The target was a DUF7352 domain-containing protein from Caudoviricetes, possibly a single domain of it.

Target: MTTKTVVHRVTIPFADETLVQLPGFVRALHAAPARPHIDPTETSIELWYLAIADIDEVMDVRVRVAGTGHPFTFRADHLASFLTNGGQFVWHVFVEYPLEEKLR

Starting nanobody, numbered sequentially along the chain: EVQLQASGGGLVQAGGSLRLSCAASRSSFALVTRGWYRQAPGKQRELVASIFRSASKEYPDSVKGRFAISRDNAENTVYLQMNSLKPEDTAVYYCNTRDMFLEEFWGQGTQVTVSS

Predicted complex (target, then binder):
């Protein structure tokens, strides 16, 4: 199979946890506060991800956000960190992939 | 590292059917694509079926309508159902996969021989 890859972008809420359905999803690449032209209210995040081109199949991807110093119990891979409110707050974005399942 | 084990080959008469299996050592989520290739003596290895995660499938014209790939996530196994077999389907069949970093892994081949 010839694998053609593409980077897609989606806007998601700036929230502790977001479940998003992403077509052709391979893995997440980056996240950042939404650019002002996308969302001037600073209530959303842009998420970029690697995908296989022209695949309509979606995957549920769980995105989690935590502030510096705030404890959390989830297991997820760090994706990006960014500043808000003029640099007063630092946020860390994680993507939760399904764990490797034992035989089921 | 991903380990793949292909099985289910054998001798079958033309017009017959055969089902190949490919078990993987990693979960279905970690393996973004699964595929089957074949190589006849003196020929290049060619794709015969591929599946993206669980649903999106691709076949070359030479097998379209006769071969079907499917995936069993509970057993981390993909299958190739081969119907209406022809002598020209005779080859060693290999399964492969790509992980989330698009690294490719191959199984050992299983011989399929179709007699007239």
């Amino acid at each position: 199979m010839t694998t053609k890859t593409v980077v897609h972008r989606v806007t998601i809420p700036f929230a502790d946890e977001t479940l998003v359905q992403l077509p052709g999803f391979v893995r997440a690449l980056h996240a950042a506060p939404a650019r002002p032209h996308i969302d001037p209210t600073e209530t959303s995040i842009e998420l970029w991800y690697l995908a296989i081109a022209d695949i309509d199949e979606v995957m549920d991807v769980r995105v989690r956000v935590a502030g510096t110093g705030h404890p959390f119990t989830f297991r997820a891979d760090h994706l990006a960190s960014f500043l808000t409110n003029g640099g007063q707050f630092v946020w860390h974005v994680f993507v939760e992939y399904p764990l490797e399942e034992k035989l089921r | 590292e991903v380990q793949l084990q292909a099985s289910g080959g054998g001798l079958v008469q033309a017009g017959g059917s055969l089902r190949l299996s490919c078990a993987a050592s990693r979960s279905s989520f970690a393996l973004v694509t699964r595929g089957w290739y074949r190589q006849a003596p003196g020929k290049q290895r060619e794709l015969v079926a591929s599946i993206f995660r669980s649903a999106s499938k691709e076949y070359p014209d030479s097998v379209k309508g006769r071969f079907a790939i499917s995936r069993d996530n509970a057993e981390n196994t993909v299958y190739l159902q081969m119907n209406s077999l022809k002598p020209e389907d005779t080859a060693v069949y290999y399964c492969n996969t790509r992980d989330m970093f698009l690294e490719e892994f191959w199984g050992q081949g299983t011989q399929v021989t179709v007699s007239s």

All structures and effects described here were computed, and none was measured in an experiment.

The mutant with F to L at position 52 and A to E at position 55 was predicted to lose much affinity. In the starting binder's CDR2, F52 had packed against target G24, I52, I55 and E57, while A55 hydrogen-bonded to target E57 through its backbone. The mutant had no reliable pose. Losing the ring or adding an acid beside an acid could each have hurt.

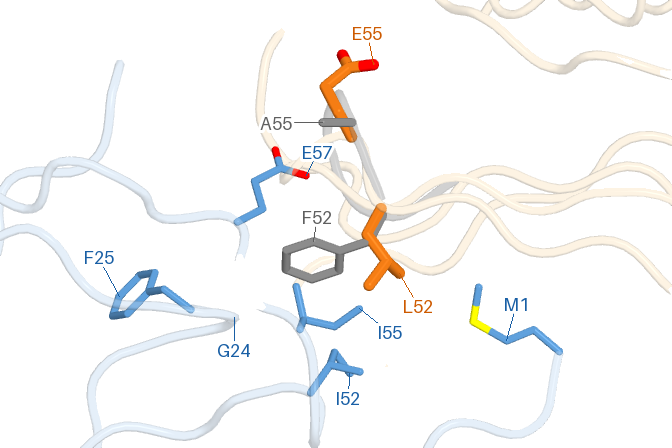
F to L at 52 and A to E at 55 on the parent's pose, near target G24, I52, I55 and E57, with old side chains gray, new ones orange and target residues blue. Dashes in these pictures mark polar contacts in a single prediction; a bond that most other predictions lack is treated as absent in the text.

In simulations, a mutant combining S to L at position 27, F to L at 29, S to A at 56 and R to K at 98 bound far less favorably than the parent, still the starting design. Binder S27 had touched target E100, F29 had covered target M59, Y97 and P98, S56 had met target I55 and E57, and R98 had hydrogen-bonded to target T3. With no credible pose, blame could not be assigned.

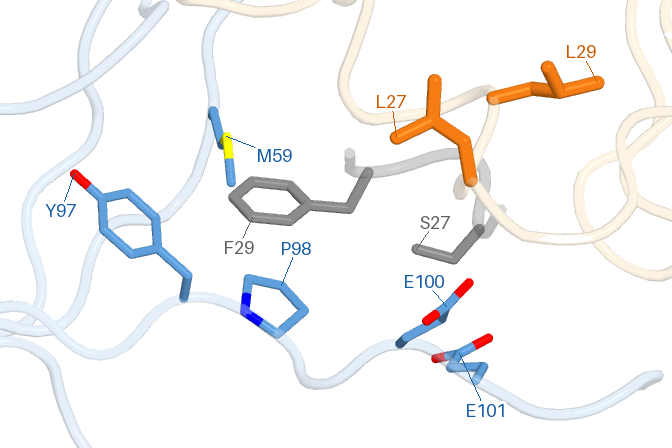
S to L at 27 and F to L at 29 on the parent's pose, near target M59, Y97, P98 and E100.

Checked in silico, A to F at position 30 looked like a large downgrade. This CDR1 alanine had made no lasting target contact, yet the mutant could not be placed confidently. The contacts offered no explanation, though a bulky ring might have disturbed the loop as it then stood.

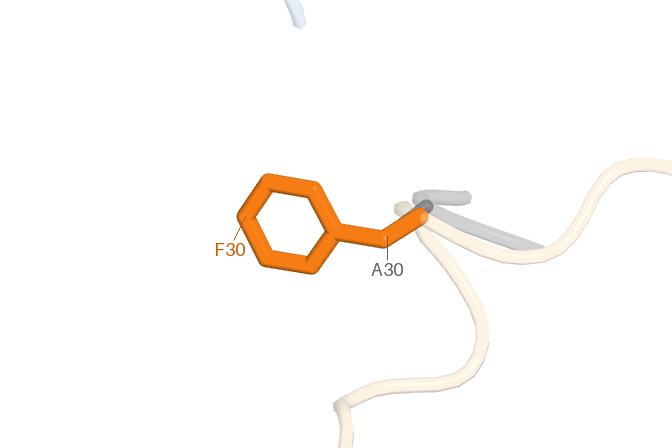
A to F at 30, with no target residue close enough to draw.

Predicted binding after S to E at position 54 was tentatively improved, and this mutant became the parent. The CDR2 residue kept its backbone hydrogen bond to target E57 but lost the side-chain one, while binder L102 gained packing on target T5. The benefit may have been indirect, since the local contacts did not account for it.

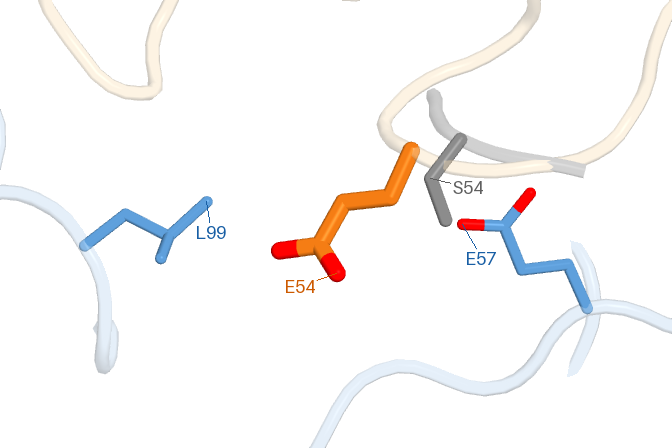
S to E at 54, beside target E57 and L99.

The mutant with F to Y at position 52 and A to K at position 55 gained predicted affinity, and both swaps were kept. Binder Y52 retained the ring's packing, reached target E57 and added a hydrogen bond to the backbone of target F25. Binder K55 kept its backbone bond to target E57 and also packed against it, plausibly a good match of opposite charges. Either swap could have outweighed the costs: binder E54 now lay near that same acid, and binder R53 lost a bond to the backbone of target V26.

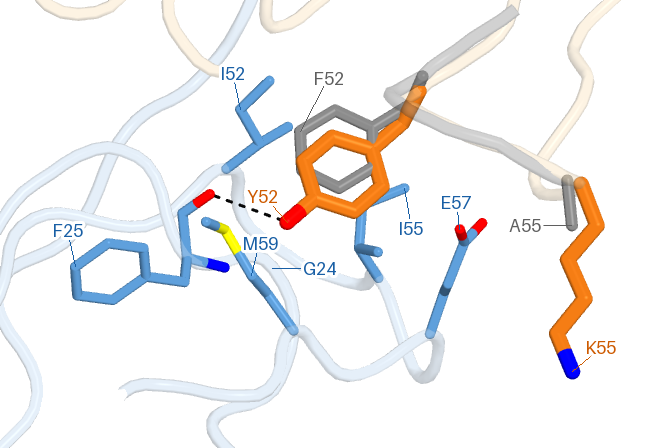
F to Y at 52 and A to K at 55, among target G24, F25, I52, I55 and E57.

With E to D at position 54, M to F at 100 and F to W at 101, the simulated complex was far less favorable than the parent's and had no dependable pose. In CDR3, M100 had made a backbone hydrogen bond to target R27 and packed on it and target Y97, while F101 also lay against target R27. Larger rings may have crowded this site, but the shortened acid at binder 54, beside target E57, was also suspect.

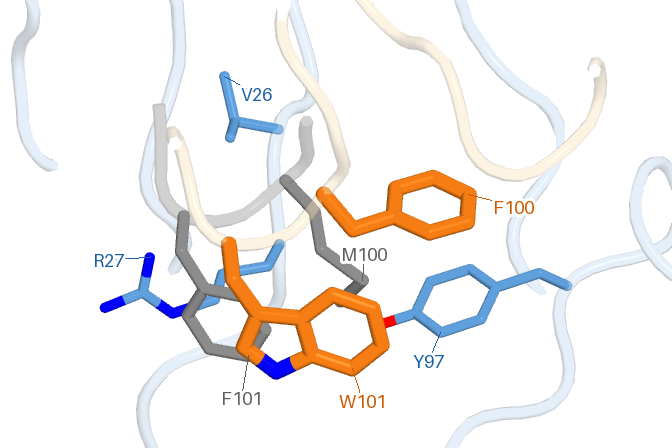
M to F at 100 and F to W at 101 on the parent's pose, near target V26, R27 and Y97.

Tested computationally, F to L at position 29, Y to F at 52, R to E at 98 and L to Y at 102 looked like a downgrade. Binder L29 gave up target M59, Y97 and E100 and only grazed P98. Binder F52, lacking the hydroxyl, lost the bond to target F25, and binder E98 let go of target T3. Binder Y102 hydrogen-bonded to target T5 and packed on target L50, apparently too little compensation.

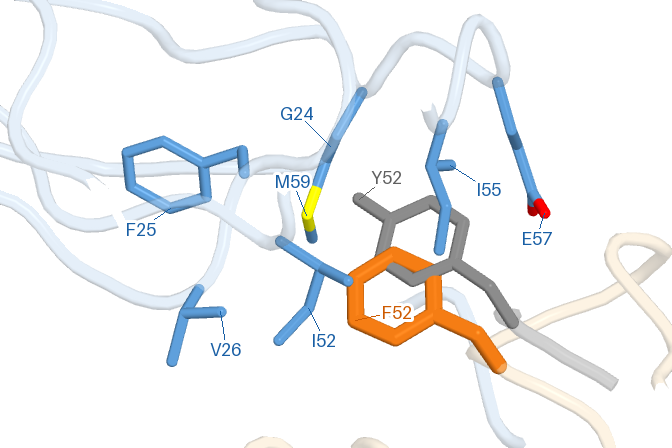
Y to F at 52, among target G24, F25, V26, I52 and I55.

Modelled binding after S to G at position 27, R to N at 53 and E to A at 58 was sharply reduced. Binder R53 had bonded to the backbone of target F25 and packed on target M59, whereas the shorter N53 only touched target E57. Binder G27 and A58 made no steady contact, the latter giving up target M1. The pose shifted, and binder F29 left target M59 and Y97, so the damage seemed to extend beyond the swapped sites.

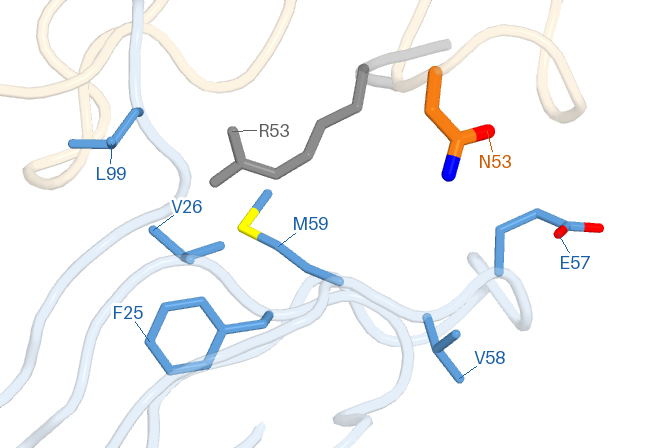
R to N at 53, near target F25, E57 and M59.

The mutant with E to D at position 54 and R to K at position 98 was expected to lose much affinity. The parent had used these positions to hydrogen-bond to target E57 and T3, respectively, but no trustworthy pose emerged here. Both swaps preserved charge while changing reach and geometry. Each had appeared in an earlier poorly ranked mutant, and neither was tested alone.

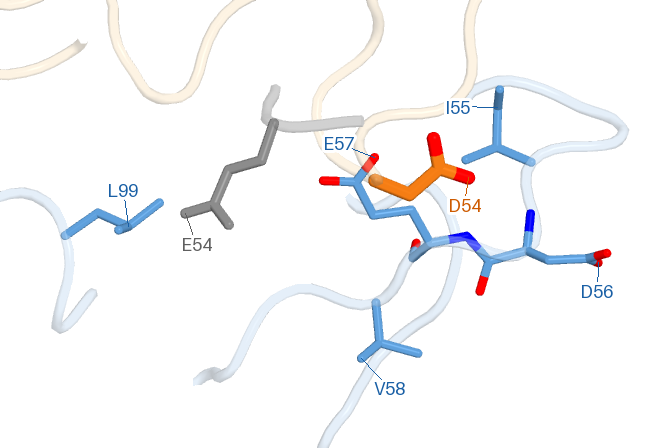
E to D at 54 on the parent's pose, near target D56 and E57.

In simulations, the mutant with L to P at position 102 bound less favorably than the parent. Binder L102 had packed on target T5, and proline made no stable contact. The binder shifted, its V32 moving from target V26 to M59 and its F29 leaving target M59. Proline's short reach and constrained backbone probably suited this part of CDR3 poorly.

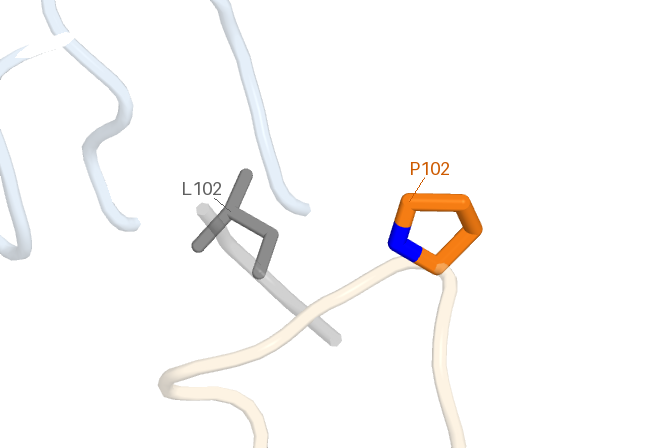
L to P at 102, with the parent laid onto the new pose and no target residue close enough to draw.

Examined in silico, S to A at position 27 with Y to P at position 52 looked like a severe downgrade, without a convincing pose. Binder S27 had only brushed target L103. Binder Y52 had packed on target G24, I52, I55 and E57 and bonded to F25, making the loss of its ring the likelier cause.

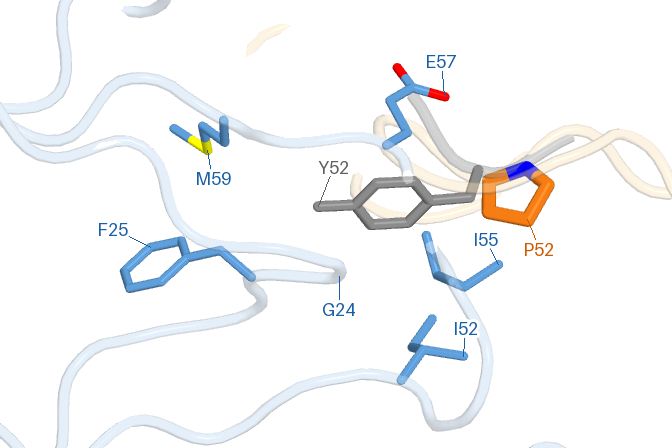
Y to P at 52 on the parent's pose, near target G24, F25, I52 and I55.

Computed binding after L to I at position 31, E to K at 58 and F to Y at 101 was tentatively improved, and all were carried forward. In a shifted pose, binder I31 packed on target L103 and formed a backbone-to-backbone hydrogen bond with target E101, where leucine had made no steady contact. Binder Y101 stayed on target R27, position 58 lost touch with target M1, and binder F29 left target M59 and Y97. The new CDR1 contacts might have explained the gain, though no swap was isolated.

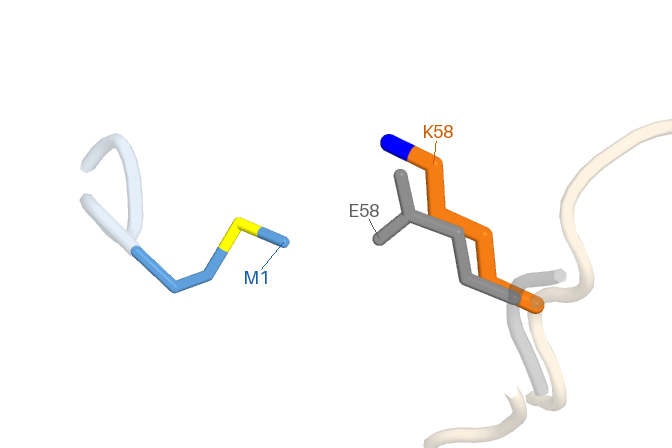
E to K at 58, near target M1.

The mutant with S to F at position 27, Y to Q at 52 and R to L at 53 lost predicted affinity. In the new parent, binder S27 had hydrogen-bonded to target L103, and binder R53 had formed a salt bridge with target E101. Both links vanished as the pose moved, and binder Q52 held only target I52. Binder L53 took over much of the tyrosine's packing surface but could not replace its hydrogen bond.

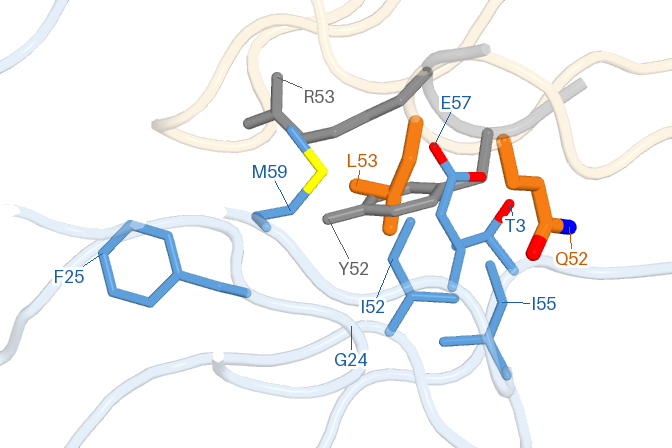
Y to Q at 52 and R to L at 53, near target G24, F25, I52, I55, E57 and M59.

In simulations, the mutant with S to D at position 56 bound about as favorably as the parent, which was retained. Like serine, the aspartate packed on target I55 and bonded through its backbone to target E57. It also hydrogen-bonded to the backbone of target D56 and E57, but sat near the negative charge of target D56. Bonding and repulsion may have cancelled.

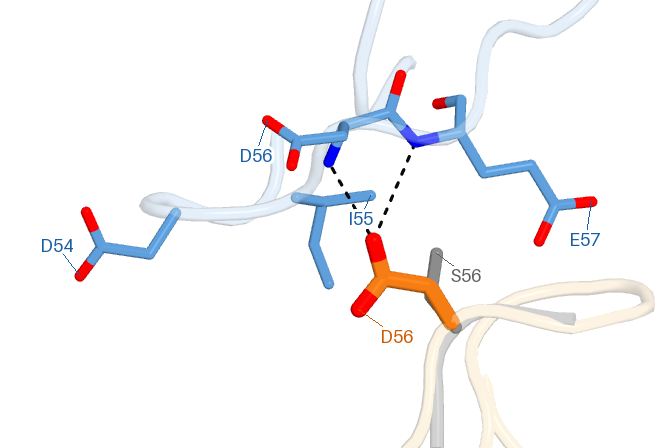
S to D at 56, beside target I55, D56 and E57.

Checked computationally, R to P at position 26, R to Y at 53 and E to A at 54 looked like a downgrade. Binder position 26 lost its packing on target R104. Binder Y53 still touched target M59 but could not keep the salt bridge to target E101. Binder A54 preserved the backbone bond to target E57 and removed a like charge near target E101, so the lost arginines seemed the likelier cost.

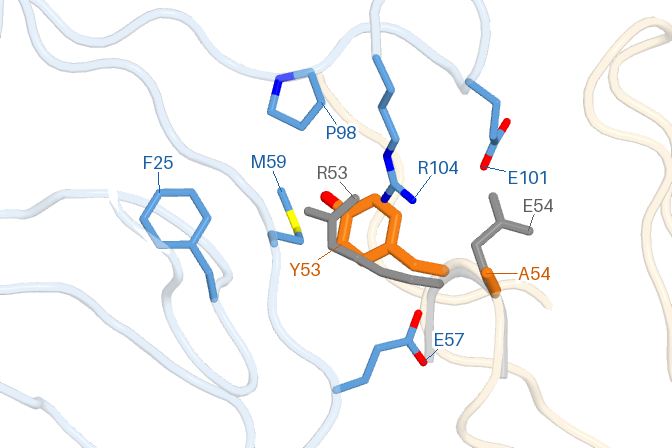
R to Y at 53 and E to A at 54, near target E57, M59 and E101.

Predicted binding after F to V at position 29 and S to F at position 56 was tentatively reduced. Binder F29 had only skimmed target E101 and K102, and valine made no steady contact. Binder F56 packed on target I55 and E57 and kept its backbone bond, but lacked serine's side-chain bond to target E57. This acidic loop may have preferred a polar partner.

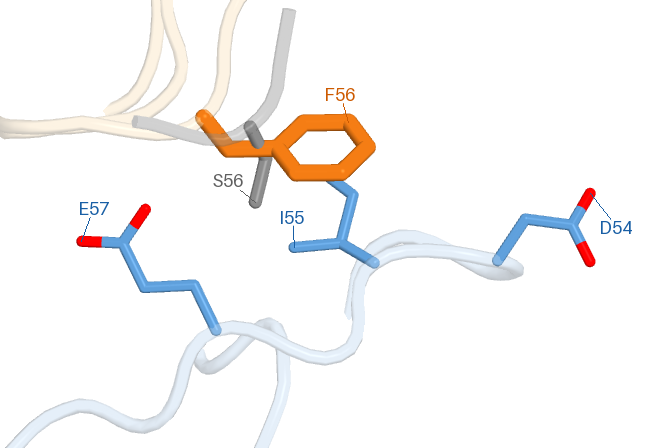
S to F at 56, beside target D54, I55 and E57.

The mutant with I to Y at position 31, Y to D at 52, K to W at 55 and S to F at 56 was predicted to lose much affinity and had no reliable pose. Binder I31 had engaged target E101 and L103, and the other positions had all met target E57. Replacing the ring with an acid while removing a neighboring lysine and hydroxyl plausibly spoiled the fit to that negative surface.

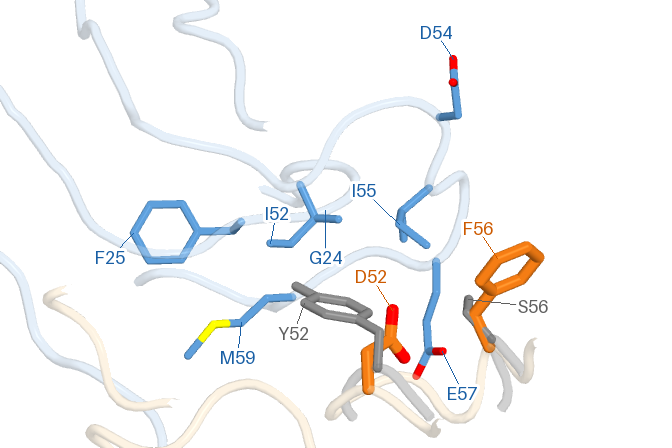
Y to D at 52 and S to F at 56 on the parent's pose, near target F25, I52, I55 and E57.

In simulations, the mutant with Y to L at position 52 bound far less favorably than the parent and could not be placed with confidence. This swap stood alone, so the loss belonged to that position. Phenylalanine had supported a pose without bonding to target F25, which suggested that the broad aromatic face against target G24, I52 and I55 mattered more than hydrophobicity alone.

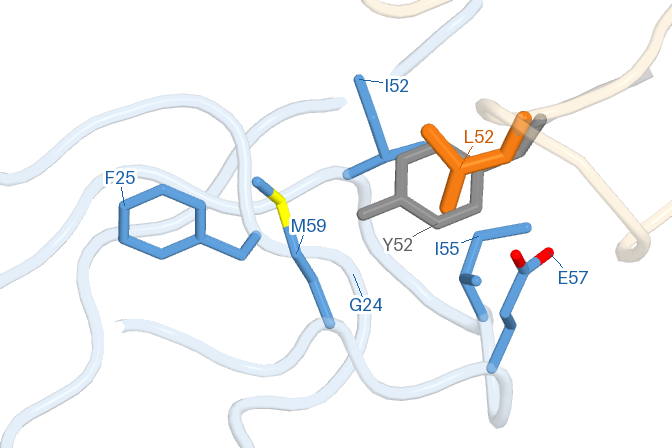
Y to L at 52, near target G24, F25, I52 and I55.

Assessed in silico, S to T at position 28, A to F at 30, T to I at 33 and R to I at 98 looked like an upgrade, and all were kept. The pose shifted, and binder F30 left alanine's contact with target E101 for M59, Y97 and P98, the patch binder F29 had originally covered. Binder I33 gained packing on target I52. Binder T28 lost a backbone bond to target K102, and binder I98 only grazed target T3. Added nonpolar packing probably outweighed the lost bonds. The same A to F swap had fared very poorly in the starting design, so its effect apparently depended on the surrounding sequence.

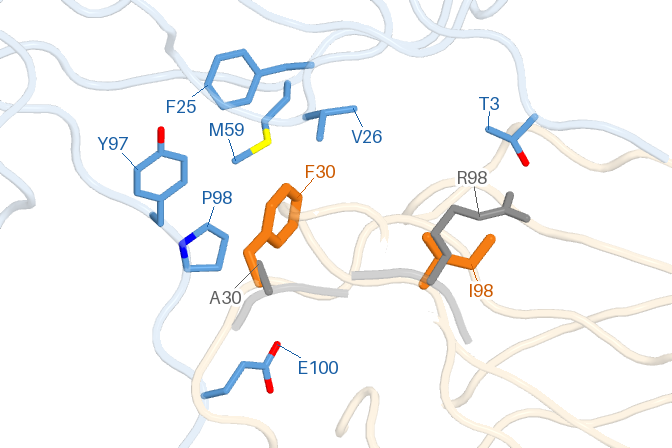
A to F at 30 and R to I at 98, with target T3, M59, Y97 and P98.

That mutant was the best design overall, with a confidently modelled interface and far better predicted binding than the start: EVQLQASGGGLVQAGGSLRLSCAASRSTFFIVIRGWYRQAPGKQRELVASIYREKSKKYPDSVKGRFAISRDNAENTVYLQMNSLKPEDTAVYYCNTIDMYLEEFWGQGTQVTVSS

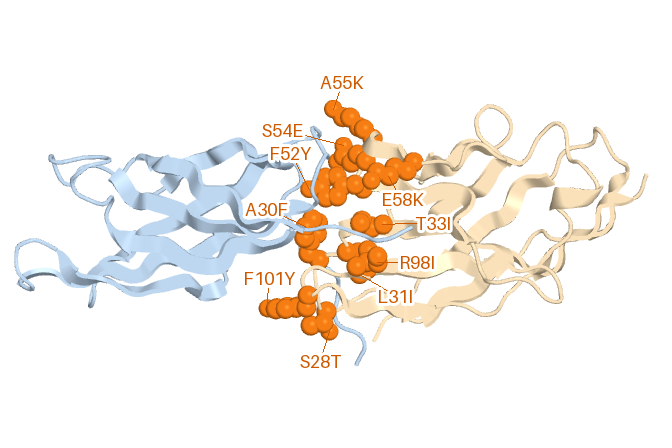
The whole final complex, with the target pale blue, the binder pale orange and side chains that differ from the start as orange spheres.

Above all, the predictions favored an aromatic ring at binder position 52, preferably tyrosine, lying on target G24, I52 and I55 and bonding to the backbone of F25. Binder positions 54 to 56 held target E57 largely through their backbones, with E, K and S as the favored combination and D tolerated at 56. Binder R53 packed on target M59, and every mutant replacing it fared worse, though always with other swaps.

In CDR1, the final model favored F30 on target M59, Y97 and P98, nonpolar V32 and I33 on target V26 and I52, and a positive R26 paired with target E101. In CDR3, it placed M100 and an aromatic Y101 against target R27, and L102 on target T5. Binder L47 and K58 packed on target M1.

The predictions argued most directly against leucine at binder 52, proline at 102 and adding F30 alone to the starting loop. Other nonaromatic residues at 52, aspartate at 54, phenylalanine at 56, lysine at 98 and larger rings at 100 and 101 were disfavored only in combinations, so those warnings were less certain.